Engineer: The starting design is a 67-residue minibinder against the NYN RNase domain of human endoribonuclease ZC3H12A.

The target sequence is: LRPVVIDGSNVAMSHGNKEVFSCRGILLAVNWFLERGHTDITVFVPSWRKEQPRPDVPITDQHILRELEKKKILVFTPSRRVGGKRVVCYDDRFIVKLAYESDGIVVSNDTYRDLQGERQEWKRFIEERLLMYSFVNDKFMPPDDPLGRHGPSLDN

The starting binder is: MEEARLKRRYRYYKRWLRWLERVIREARKKKNKNKGQLKNLIEQRKKVKEFIKQLRKRIKELRREKQ

Modelled complex:
């Protein structure tokens, strides 16, 4: 089985309907891969997400982030203060770079267009190794789910 | 071999797009629809369509390279 690299922000925001950073979504995705025998799972989340929540930046089940970090599944990416907002411009670079270097897959609904334009090898990697997904009825559902019998191979 | 793998991914994402369009249609029928969920699904459909176009373009390029 290939290494699995999960874009934590993409998954958490998707589960939270683009309104809330839902850490439960990350747990659902991790468990989906664990249940299928994946042992090399890395989730990237910006480090500022572990700070005390503000009312205008909603996050739910934040304790999940530290629990997954203790299990060596989740890794916090460096973050910077930019004009009072925490914009992590570079976490997608960590995601794509690690997945490419480890010959893994990337779990995200983002195609990383800017990174594709930067390096041809990343463009070809994303074409072959991006795994998109949906949340339906609180279930993580990548294309390799029973409703779509023949998804992209996770073994290649 | 690369062409065959990409064709398989292309066909699978096209079937997944059809399923996603069905999910969106059913979500729109609900009287008390979840507007955030519907918006998220519509944005996802757009990204899947774009990715499918990218895969098709690459498959076309590989065919030309064999000529």
């Amino acid at each position: 089985l290939r290494p699995v690299v999960i874009d934590g922000s993409n998954v958490a925001m998707s589960h939270g309907n683009k309104e809330v950073f839902s850490c439960r979504g990350i747990l659902l995705a991790v468990n989906w891969f664990l249940e299928r025998g994946h042992t090399d799972i890395t989730v990237f989340v910006p480090s500022w997400r572990k700070e005390q929540p503000r009312p205008d930046v909603p996050i739910t089940d934040q304790h999940i982030l530290r629990e997954l970090e203790k299990k060596k599944i989740l890794v916090f990416t460096p973050s910077r203060r930019v004009g009072g907002k925490r914009v992590v411009c570079y976490d997608d670079r960590f995601i794509v770079k690690l997945a490419y270097e480890s010959d893994g897959i990337v779990v995200s609904n983002d195609t990383y267009r800017d990174l594709q334009g930067e390096r041809q090898e990343w463009k070809r990697f994303i074409e072959e190794r991006l795994l998109m997904y949906s949340f339906v009825n609180d279930k993580f559902m990548p294309p390799d789910d029973p409703l779509g019998r023949h998804g992209p191979s996770l073994d290649n | 071999m690369e062409e065959a793998r990409l064709k398989r991914r292309y066909r699978y994402y096209k079937r997944w797009l059809r399923w996603l369009e069905r999910v969106i249609r059913e979500a729109r029928k609900k009287k008390n629809k979840n507007k955030g969920q519907l918006k998220n699904l519509i944005e996802q459909r757009k990204k899947v369509k774009e990715f499918i176009k990218q895969l098709r373009k690459r498959i076309k390029e590989l065919r030309r390279e064999k000529q």

How does it sit?

Analyst: Every structure and binding effect here is computed, so however plausible, none is a measurement. Two binder helices meet the target. On helix 1, Arg9 and Tyr13 hydrogen-bond to the target's backbone between Glu127 and Met132, while Tyr12, Trp16 and Trp19 cover a patch around Met141 and Pro143. Helix 2 runs from the target's Ser14 and Lys18 to its Glu127.

Engineer: Imagine a variant differing only by E2L. The binder's Glu2, on helix 1, sits near the target's like-charged Glu128. How would affinity compare?

Analyst: Predicted affinity is roughly unchanged. Leu2 packs against Glu128, but the repulsion it removes probably matters little at the helix tip. The starting binder remains the working design.

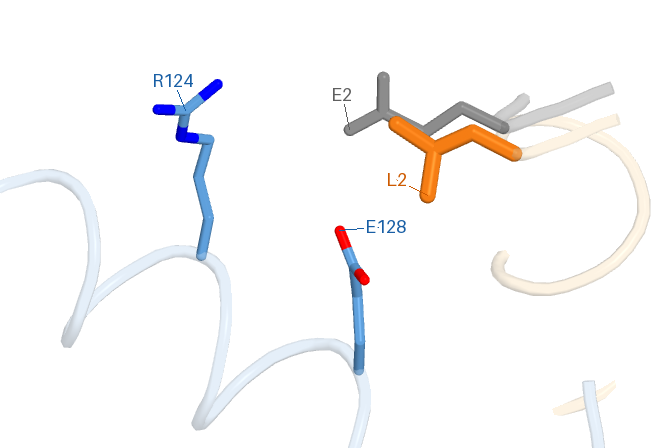
E2L beside the target's Arg124 and Glu128, with the old side chain gray, the new one orange and target residues blue. Here and below, any dashes link polar atoms that lie close in one sampled model; a bond that most other predictions lack is treated as absent in the text.

Engineer: Is binding preserved with R8M, L55K and R58M together? Arg8 on helix 1 grazes the target's Ser153. On helix 2, Leu55 and Arg58 rest on its Glu127, with Arg58 near its like-charged Arg124.

Analyst: No, predicted binding drops sharply, and the variant is set aside. No reliable pose emerges, so there are no new contacts to read, and no single mutation can be blamed.

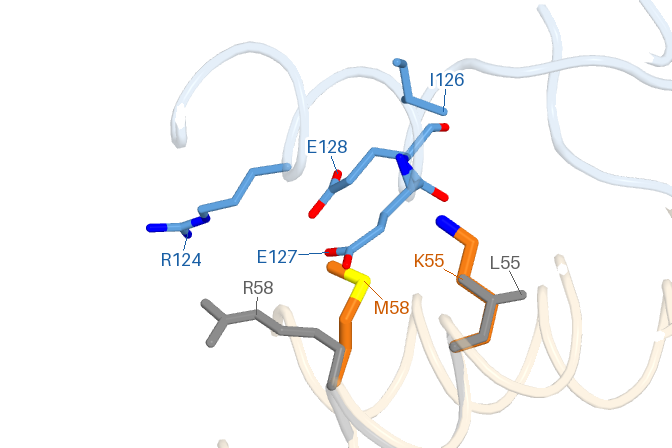
R58M and L55K, laid onto the earlier design's pose, near the target's Arg124, Glu127 and Glu128.

Engineer: Does binding rise after K47H? Lys47, midway along helix 2, only brushes the target's Asn109 and Met132.

Analyst: No, it stays flat in the prediction. Histidine brushes the same pair, apparently an even trade, and the working design keeps lysine.

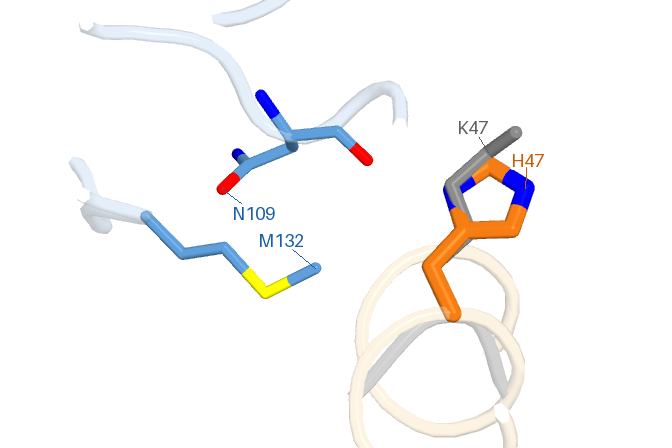
K47H with the target's Asn109 and Met132.

Engineer: Weaker or stronger with E43D? Glu43 on helix 2 forms a salt bridge with the target's Lys18.

Analyst: Stronger, as modelled, and this becomes the working design. Asp43 keeps the bridge, and the binder's Asn40 gains packing against the target's Asn17. The shorter acid may hold the same charge pair with less flexibility and let this region settle closer.

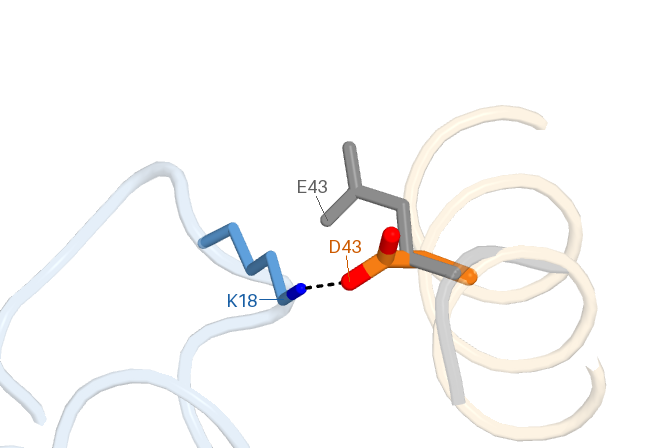
E43D with the target's Lys18.

Engineer: Would R9T hurt? Arg9 hydrogen-bonds to the target's backbone at Glu127, Glu128 and Leu130, and packs against Glu128.

Analyst: Yes, it's predicted to hurt badly, so arginine stays. Thr9 hardly reaches Glu127, and the binder's Tyr13 loses its packing on Pro143. Arginine's long side chain can offer hydrogen bonds to several carbonyls where the target's helix ends, and threonine is probably too short to substitute.

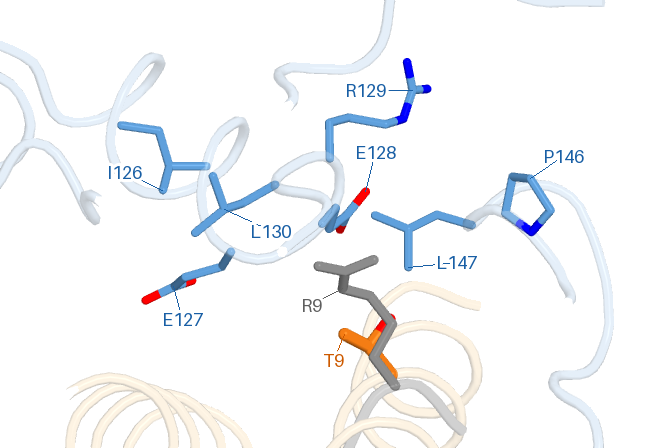
R9T beside the target's stretch from Ile126 to Leu130.

Engineer: Suppose the only mutation is K47V. In the working design, Lys47 lies near the target's like-charged Lys18. How does affinity compare?

Analyst: Predicted affinity is lower, and valine isn't kept. It makes glancing contact with Asn109, Thr111 and Met132, while the binder's Trp19 comes off Met141 and its Val48 off Met132. Since histidine is tolerated, lost charge seems an unlikely cause. Valine's short, branched shape may unsettle the helix or its seating.

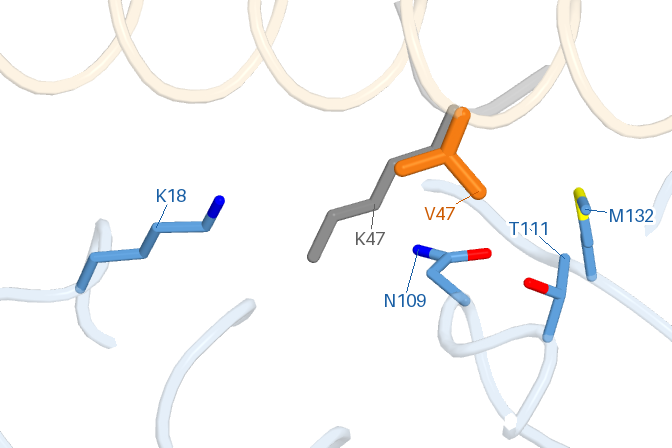
K47V among the target's Lys18, Asn109, Thr111 and Met132.

Engineer: Does binding survive Q37H, Q44N and L55I, all on helix 2? Gln37 skims the target's Asn17 and Phe135. Gln44 hydrogen-bonds to its Ser134 and Tyr133 backbone, and packs on Asn109 and Ser134. Leu55 leans on its Glu127.

Analyst: Predicted binding is reduced, so none is carried forward. His37 stays peripheral, Asn44 holds only a hydrogen bond to Asn109, and Ile55 scarcely meets Glu127. The binder's Tyr13 and Asn40 also lose packing. Reduced reach at 44 and altered shape at 55 are both plausible causes, but they can't be separated.

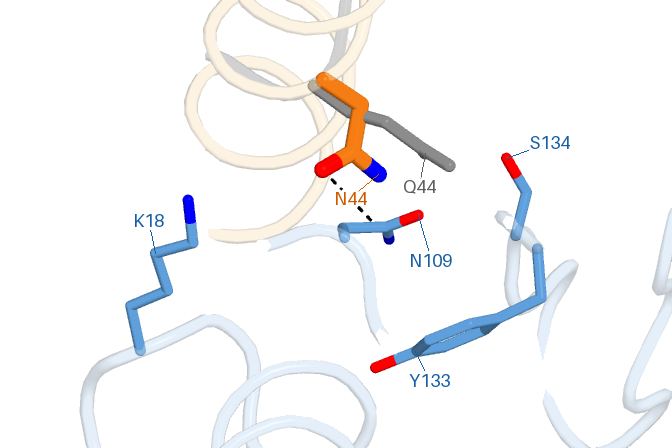
Q44N with the target's Lys18, Asn109, Tyr133 and Ser134.

Engineer: Determine whether binding rises after N40L. Asn40 on helix 2 hydrogen-bonds to the backbone of the target's Ser14 and packs against Asn17 and Lys18.

Analyst: No, it's predicted to fall, and Asn40 stays. Leucine packs on Ser14 and Lys18 but cannot make that hydrogen bond, and the binder's Tyr13 slips off Pro143. This polar corner seems to value an amide over extra hydrophobic surface.

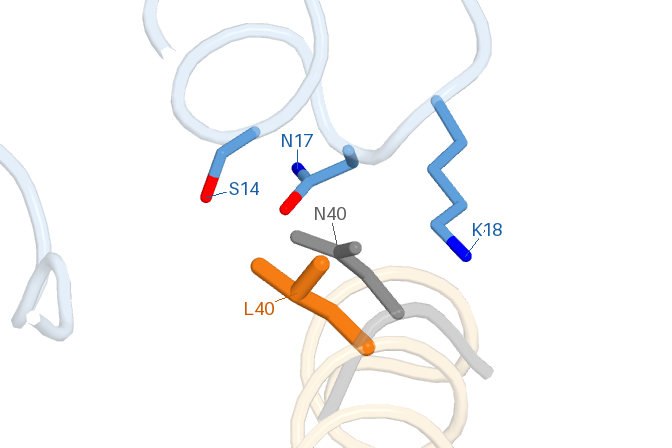
N40L with the target's Ser14, Asn17 and Lys18.

Engineer: Weaker or stronger with R9I, R15K and D43M? Arg9 makes those backbone hydrogen bonds, Arg15 on helix 1 has no lasting target contact, and Asp43 pairs with the target's Lys18.

Analyst: Much weaker, by prediction, so the working design stands. Ile9 only packs on Glu128, Lys15 also lacks steady contact, and Met43 just grazes Lys18. Both the backbone bonds and the salt bridge are gone. The R9T result suggests position 9 could explain much of this, though the variant doesn't isolate it.

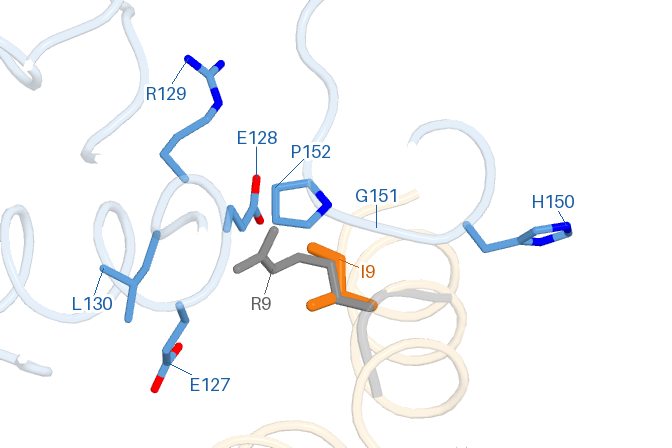
R9I near the target's Glu127, Glu128, Leu130 and Pro152.

Engineer: Would Q54R do any harm? Gln54 on helix 2 hydrogen-bonds to the target's Gln116 and Glu127, and packs against the latter.

Analyst: Yes, the predicted loss is large, and glutamine stays. The variant has no dependable pose, so contacts can't explain it. Possibly arginine is too long for a spot that suits a neutral amide, which can both donate and accept hydrogen bonds.

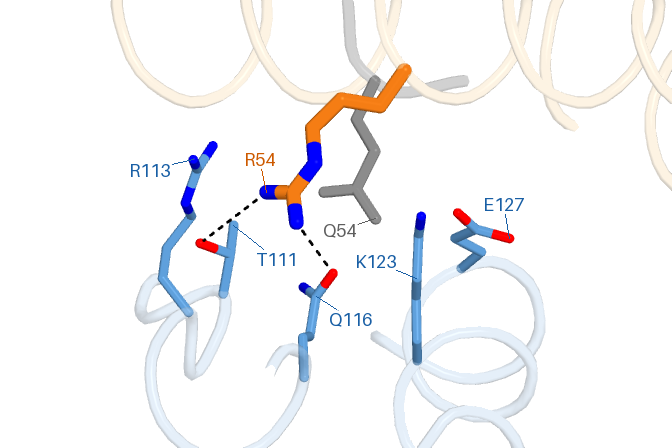
Q54R among the target's Arg113, Gln116, Lys123 and Glu127.

Engineer: Picture a version with just Y12F. In the working design, Tyr12 lies against the target's Asp144 and Pro146. How would affinity compare?

Analyst: Predicted affinity is comparable, and the mutation isn't adopted. Phe12 packs on Pro143 instead, while the binder's Tyr13 loses that contact. The hydroxyl appears dispensable.

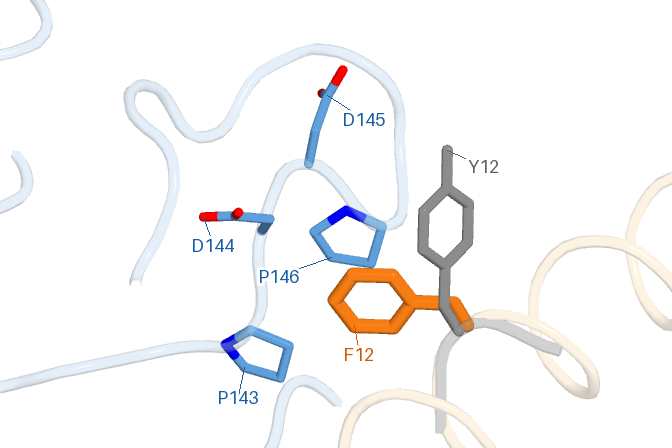
Y12F beside the target's loop from Pro143 to Pro146.

Engineer: Is binding preserved with L55R alone? Leu55 packs against the target's Glu127.

Analyst: No, modelled binding falls steeply, with no trustworthy pose, and leucine remains. A nearby acid doesn't guarantee a useful salt bridge. Leucine may fit against Glu127's carbon stem, which would be consistent with the lysine and isoleucine variants also faring poorly, although those carry other mutations.

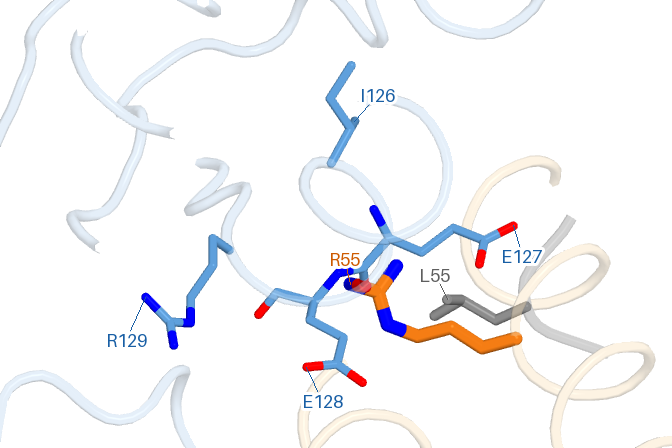
L55R near the target's Ile126, Glu127, Glu128 and Arg129.

Engineer: Does binding rise after Y12M? Again, Tyr12 starts against the target's Asp144 and Pro146.

Analyst: Yes, it's predicted to rise substantially, making this the working design. Met12 packs on Pro143 and Pro152. Phenylalanine also reaches Pro143 without a benefit, so the likely advantage is a flexible nonpolar chain that fits the proline-rich loop better than a rigid ring.

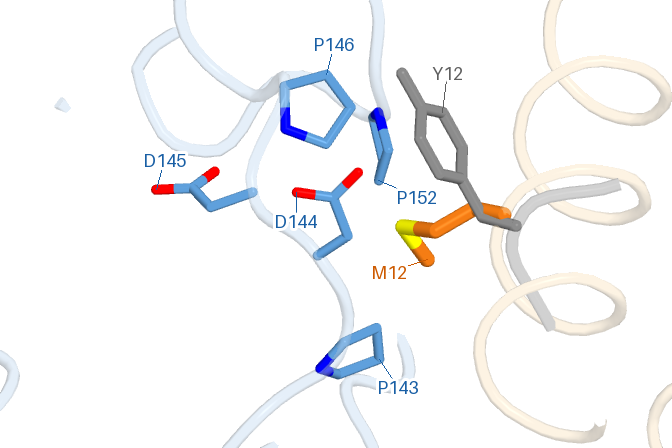
Y12M with the target's Pro143, Asp144, Pro146 and Pro152.

Engineer: Weaker or stronger with R9L? Arg9 retains its backbone hydrogen bonds and now packs along the target's Glu127, Glu128 and Arg129.

Analyst: Far weaker in the prediction, so Arg9 stays. Leucine keeps only packing on Glu128. Like threonine and isoleucine, it loses the backbone bonds, which suggests that they are what this position supplies.

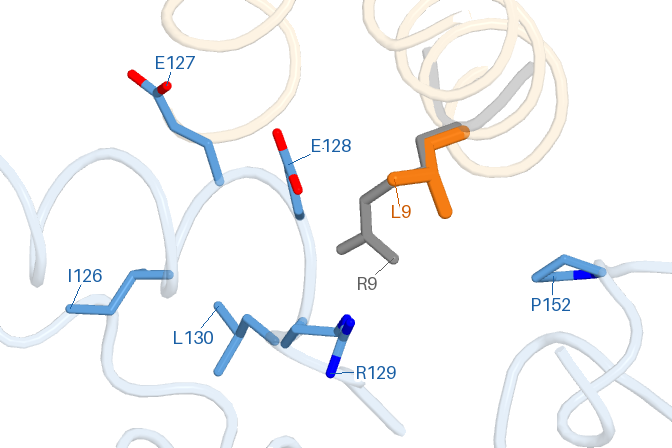
R9L beside the target's Glu127, Glu128, Arg129 and Leu130.

Engineer: Would W16L hurt? Trp16 on helix 1 covers the target's Met132, Tyr133, Ser134 and Pro143.

Analyst: Yes, it's predicted to hurt considerably, and it isn't kept. Leu16 makes only faint contact with Ser134 and Pro143, and the binder's Leu6 loses its packing on Glu128. Leucine probably lacks the broad, flat face needed to cover this patch.

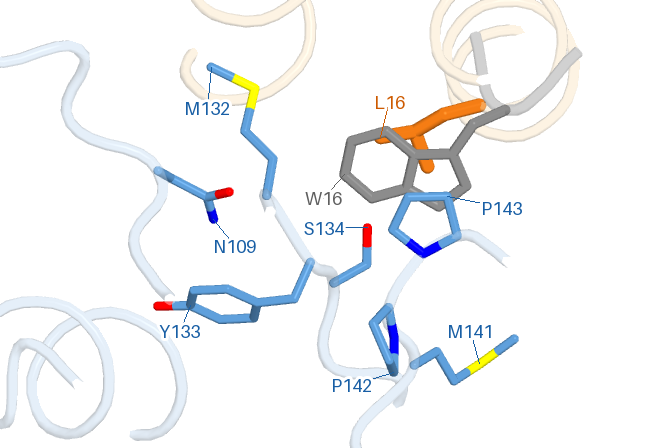
W16L with the target's Met132, Tyr133, Ser134 and Pro143.

Engineer: Imagine W16F, W19K and R58S together. Trp16 covers that same patch, and Trp19 packs on the target's Ser134, Val136 and Met141. Arg58 rests against its Glu127 and like-charged Arg124. How would affinity compare?

Analyst: Predicted affinity is higher, and all three enter the working design. Phe16 packs on Met132, Tyr133, Pro142 and Pro143. Lys19 keeps contact with Met141 and adds a salt bridge to Asp144, while Ser58 hydrogen-bonds to Glu127. The target's Arg124 now pairs with the binder's Glu2 and packs against its Leu6. The binder's Arg5 gains packing on Glu128 as Leu6 leaves it, and Gln44 loses its bond to Ser134. Better charge matching with an aromatic ring retained may explain the gain, but no one mutation can be credited.

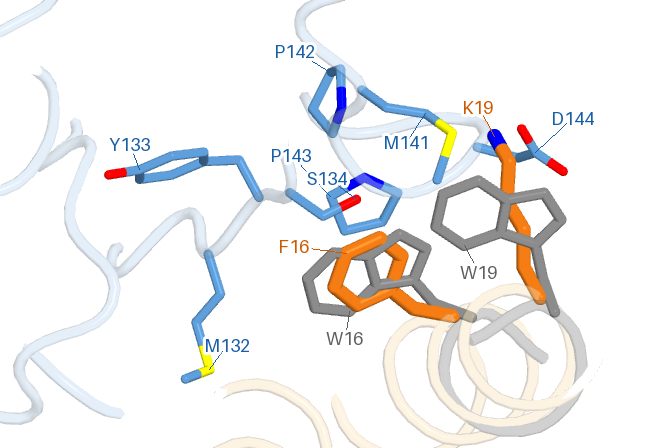
W16F and W19K with the target's Met132, Tyr133, Met141, Pro142, Pro143 and Asp144.

Engineer: Which design is best overall?

Analyst: That one, carrying Y12M, W16F, W19K, E43D and R58S. It is predicted to bind far better than the start, with a confidently modelled interface.

Its sequence is: MEEARLKRRYRMYKRFLRKLERVIREARKKKNKNKGQLKNLIDQRKKVKEFIKQLRKSIKELRREKQ

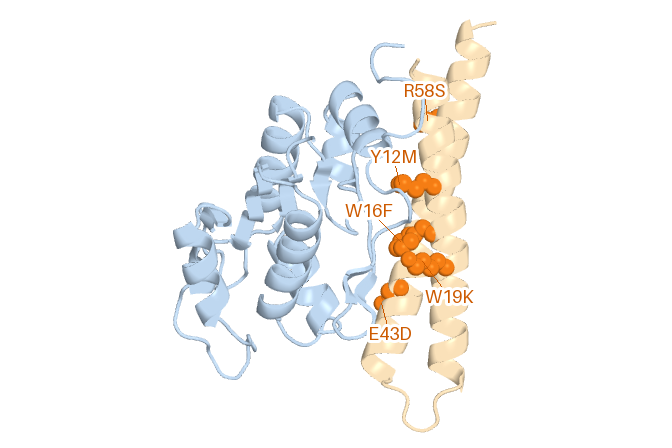
The whole final complex, target pale blue and binder pale orange, with side chains that differ from the start as orange spheres.

Engineer: So what does this target want from a binder?

Analyst: On helix 1, the predictions favor arginine at 9 to grip the target's backbone, flexible methionine at 12 against its prolines, and an aromatic ring at 16 over Met132 and Pro143. On helix 2, they favor asparagine at 40 and glutamine at 54 for hydrogen bonds, a short acid at 43 for Lys18, and leucine at 55 against Glu127. Lys19 and Ser58 are supported only in combination with Phe16. The binder's Tyr13 and Phe51 also contact Met132, though no variant tests them.

The predictions argue against trading the hydrogen bonds at 9 or 40 for hydrophobic packing, shrinking 16 to leucine, placing valine at 47, or putting arginine at 54 or 55, even with the target's Glu127 close by.